Q: A glutamine on a strand of the target, a DUF218 domain-containing protein, meets an 81-residue minibinder through both backbone and side chain.

The target is: MRVVGPLIIISLMYGCINLTQVWWVGRSDQARAVDAIVVLGVAQYDGRPSPQLRARLDHALELWQEGLSPLVITTGGNQPGDRFTEAETSANYLIEGLVGVAVPVESIVQENSGSTTRESLIGVRNIMQDRGLHSVLIVTDPYHSLRSRLIAQDLGLVAYISPTRTSPLRGSSEVSRHVREALGIAVAHLIGFANLERLNK

The binder starts as: DDDDLLIRAYPIESYNSDGTYSIRYYLRIYRFDKNGKPIKVGILRYVKDGDKKEFEGEEFEDDLTERQKERVKKLFKEYIQ

How do they fit?

A: The binder's first strand pairs with that glutamine, Gln110, while its sheet faces the target helix carrying Glu88, Asn92 and Glu96. All structures and binding effects here are computed, not measured. Each round mutates the template, the best binder so far.

Q: How do E13N, S14L, Y15H and I43S change binding?

A: They sharply erode predicted binding. In the template, the three first-strand residues engage target Gln110, Asn112, Asn126 and Arg131, while Ile43 rests against target Phe84. The variant cannot be placed reliably, and no single mutation can be blamed.

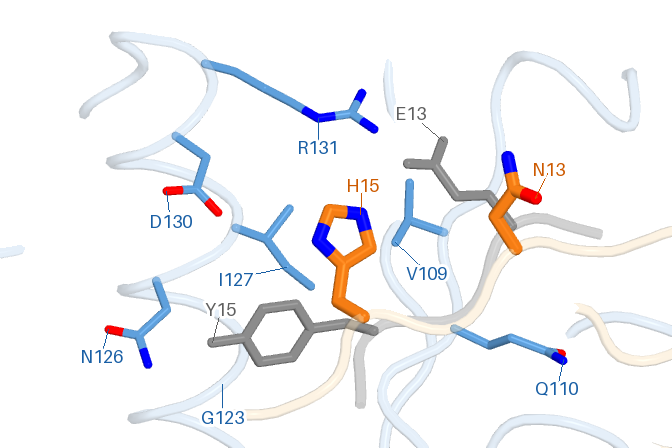
Y15H and E13N overlaid on the template's pose near target Gln110, Asn126 and Arg131, with old side chains gray, new ones orange and target residues blue. The close-ups each come from a single predicted structure, whose polar contacts are dashed; the text counts only contacts that most of the models share.

Q: Is the binder worse after R28S?

A: No, it is predicted to bind better and becomes the template. Second-strand Arg28 gives up a salt bridge to target Glu96, and serine only grazes target Asn92. Binder Lys40 now bridges to Glu96, and binder Glu59 to target Arg83, so the smaller residue may let the interface resettle.

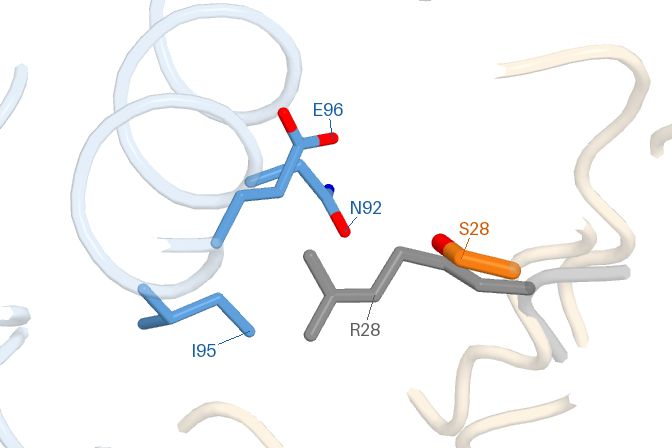
R28S near target Asn92, Ile95 and Glu96.

Q: Which way does affinity move with E13F, R24H, G57I and E59W?

A: Downward, in the prediction. Binder positions 13, 24 and 59 lose salt bridges to target Arg131, Glu88 and Arg83, respectively. New contacts, including Ile57's backbone hydrogen bond to target Arg83, apparently fail to compensate.

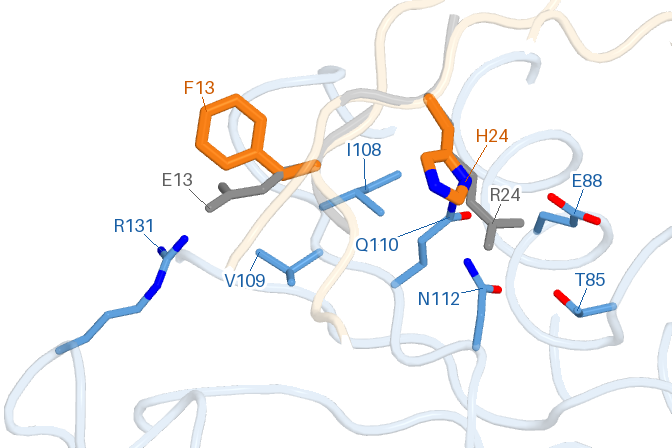
E13F and R24H near target Glu88, Gln110 and Arg131.

Q: What shift is predicted for Y26K?

A: Affinity likely drops steeply. Second-strand Tyr26 lies against target Glu88 and Asn92 and hydrogen-bonds to target Gln110. No dependable arrangement emerges with lysine, suggesting that a flexible positive charge cannot replace the ring and hydroxyl.

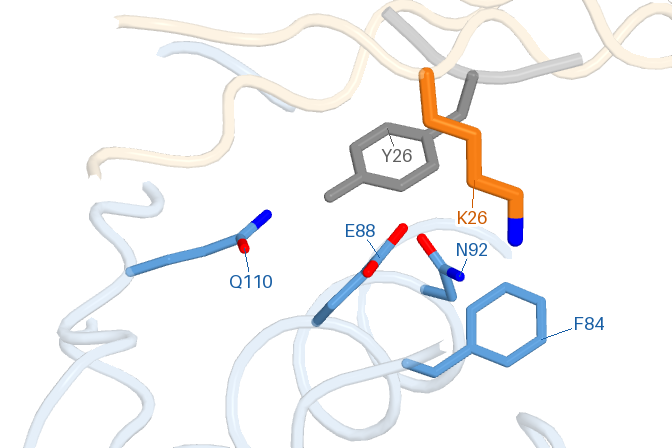
Y26K near target Glu88, Asn92 and Gln110.

Q: What do E13L and E59Y do to binding?

A: They boost predicted binding, and both carry forward. Leu13 loses the bridge to target Arg131 but keeps the backbone pairing. Fourth-strand Tyr59 forfeits the bridge to target Arg83 yet still contacts target Asp46 and Phe84. Removing a negative charge beside Asp46 plausibly helps, though neither mutation is tested alone.

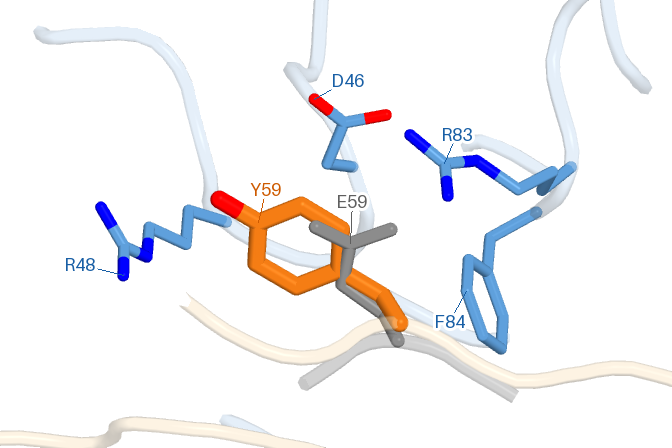
E59Y near target Asp46, Arg83 and Phe84.

Q: Does K40N make a worse binder than the template?

A: No, modelled binding is about the same, and the template stays. Third-strand Lys40 has a salt bridge to target Glu96 and a backbone hydrogen bond to target Arg48. Asparagine hardly reaches either, so those contacts seem dispensable.

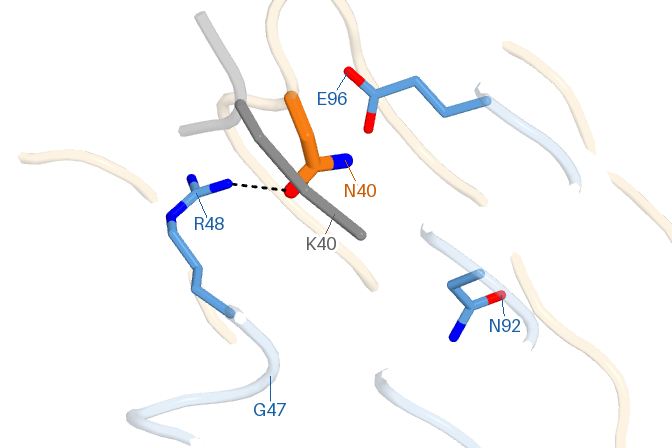
K40N near target Arg48 and Glu96.

Q: Where does affinity go with N16L?

A: Computed affinity goes down. Either first-strand residue merely brushes target Ser113. Binder Arg24 stops leaning on target Asn112, but the contacts offer no clear explanation.

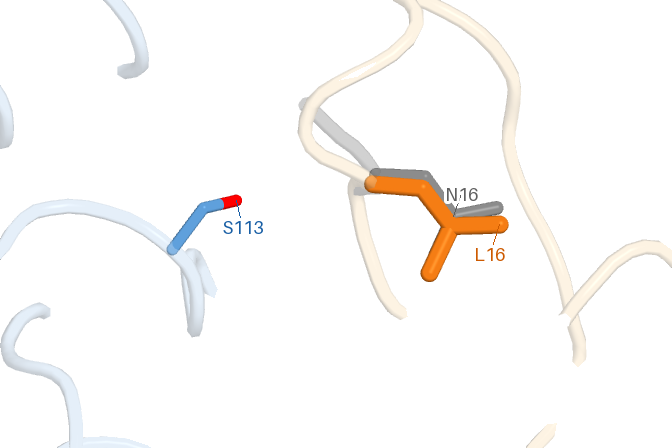
N16L near target Ser113.

Q: Can you predict the direction for E61W?

A: Downward; affinity likely drops. Glu61, in a binder loop, forms a salt bridge with target Arg48. Tryptophan keeps contact without the charge pairing, suggesting bulk is a poor substitute.

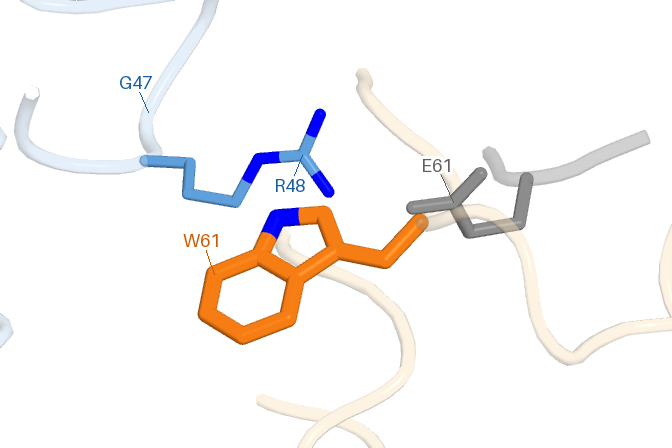
E61W near target Gly47 and Arg48.

Q: Briefly, how does Y30H change binding?

A: It erodes predicted binding. Second-strand Tyr30 hydrogen-bonds to target Glu96. Histidine stays against that glutamate but loses the bond, perhaps because it is shorter.

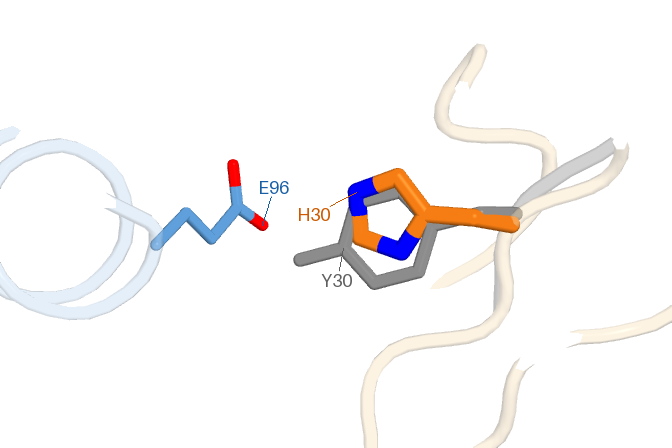
Y30H near target Glu96.

Q: Is binding worse after S17K and K34E?

A: No, it is expected to be about the same, so neither loop mutation is kept. Lys17 makes fuller contact with target Ser113 than serine does, to no evident benefit, and position 34 has no lasting contact either way.

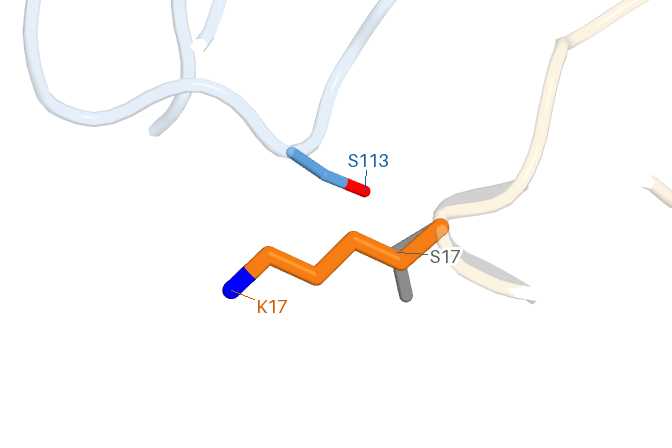
S17K near target Ser113.

Q: Which direction does affinity take with Y10S and R45A?

A: Far downward, by prediction. First-strand Tyr10 contacts target Asn92 and Ile95, while third-strand Arg45 bridges to target Glu88 and hydrogen-bonds to the backbone of target Arg83. The small replacements only skim the surface, and either loss could matter.

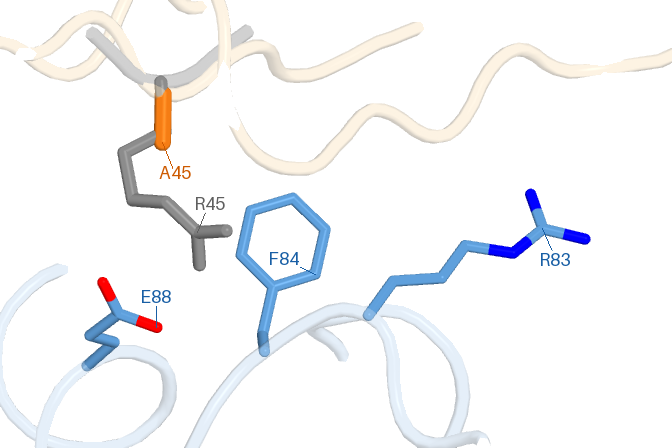
R45A near target Arg83, Phe84 and Glu88.

Q: What is the forecast for S22G, R24S, E61D and E78K?

A: Affinity likely falls a long way. Second-strand Ser24 loses arginine's bridge to target Glu88, and Asp61, though still negative, seems too short to bridge to target Arg48. Positions 22 and 78 make no steady contact before or after, although glycine could loosen the sheet. The effects cannot be separated.

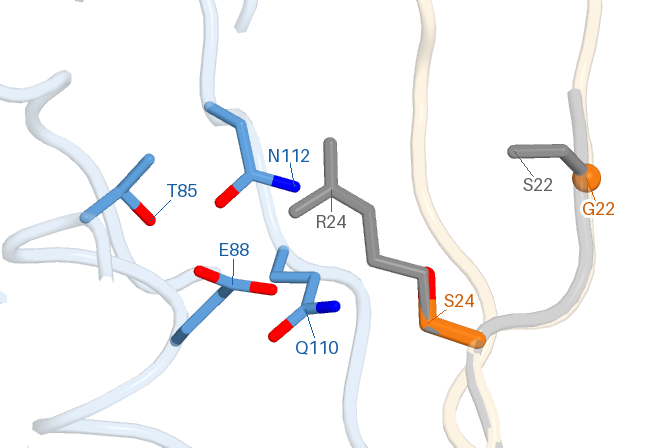
R24S and S22G with target Glu88, Gln110 and Asn112.

Q: How do R8K, I12S, K40Y and G57A affect binding?

A: They boost modelled binding, giving a new template. On the first strand, Lys8 gains a hydrogen bond to the backbone of target Glu96, and Ser12 trades packing against target Ala91 and Ile95 for one to target Gln110. Tyr40 drops the Glu96 bridge but bonds to the backbone of target Asp46. Fourth-strand Ala57 settles against target Phe84, which glycine scarcely reaches. Any of these might contribute.

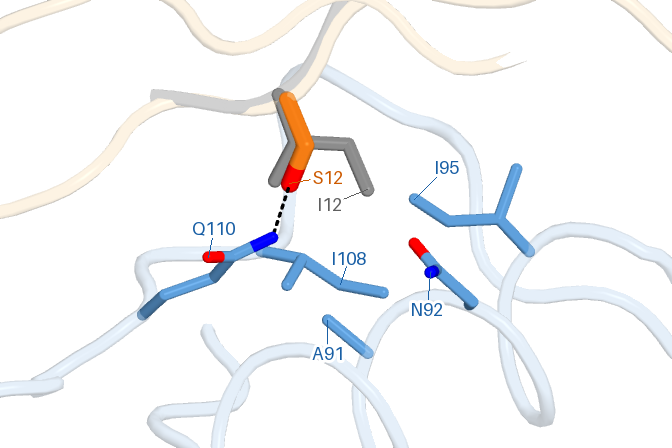
I12S near target Ala91, Ile95 and Gln110.

Q: Is the binder any worse with E70K?

A: No, it is predicted to bind about the same, and the template stands. Neither residue at this helix position holds a target contact, which may explain the indifference to charge.

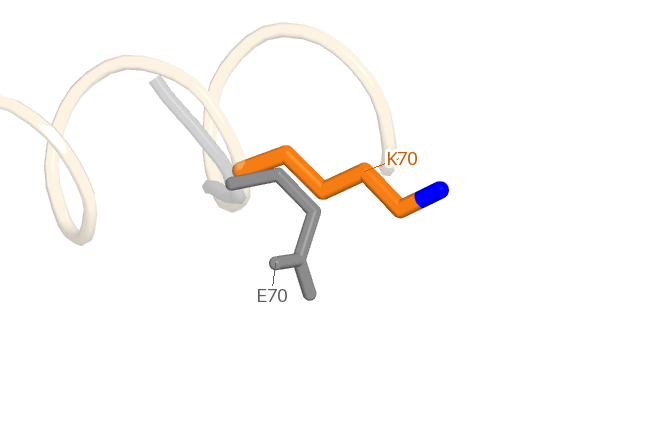
E70K, with no target residue close enough to show.

Q: Which way do R24Q and Y26T move affinity?

A: Predicted affinity moves sharply downward. They remove the charge that pairs with target Glu88 and the tyrosine that hydrogen-bonds to target Glu88 and Gln110. The variant has no reliable placement, consistent with these second-strand neighbours acting as an anchor.

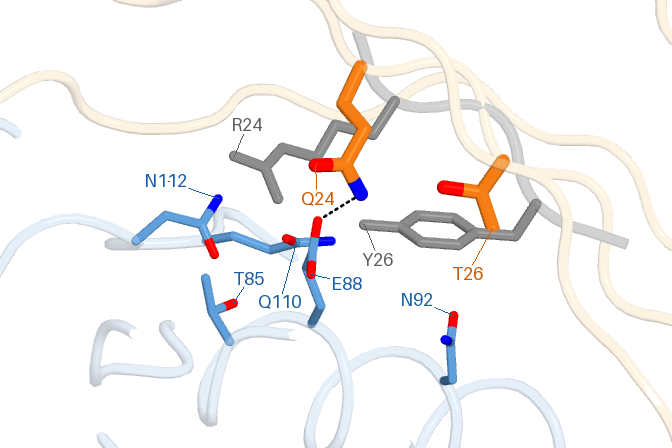
R24Q and Y26T near target Glu88, Asn92 and Gln110.

Q: Which design is best overall?

A: The one carrying R8K, I12S, E13L, R28S, K40Y, G57A and E59Y. It has a confidently modelled interface and is predicted to bind far better than the start.

Its sequence is: DDDDLLIKAYPSLSYNSDGTYSIRYYLSIYRFDKNGKPIYVGILRYVKDGDKKEFEAEYFEDDLTERQKERVKKLFKEYIQ

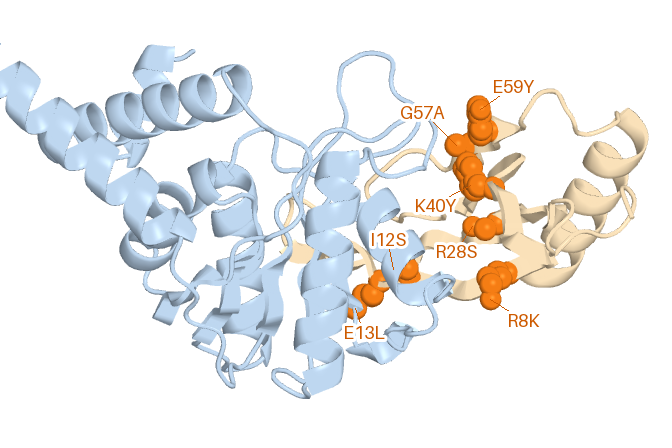
The final complex, with the target pale blue, the binder pale orange and side chains that differ from the start as orange spheres.

Q: What does this target want from a binder?

A: The predictions favor a strand whose backbone pairs with target Gln110 through positions 13 and 15, plus tyrosines at 26 and 30 that reach target Glu88, Gln110 and Glu96. They also favor Tyr10 against the target helix and arginines at 24 and 45 around target Glu88, though that evidence comes from combined mutations.

Serine is preferred to arginine at binder position 28. Less certainly, neutral tyrosines at 40 and 59 suit the loop around target Asp46, alongside Lys8, Ser12 and Ala57 in the binder.

The predictions discourage shortening the anchoring tyrosines and arginines, placing leucine at 16, or replacing binder Glu61 when it pairs with target Arg48. Salt bridges need judging individually, since the best design does without those from positions 13, 28, 40 and 59.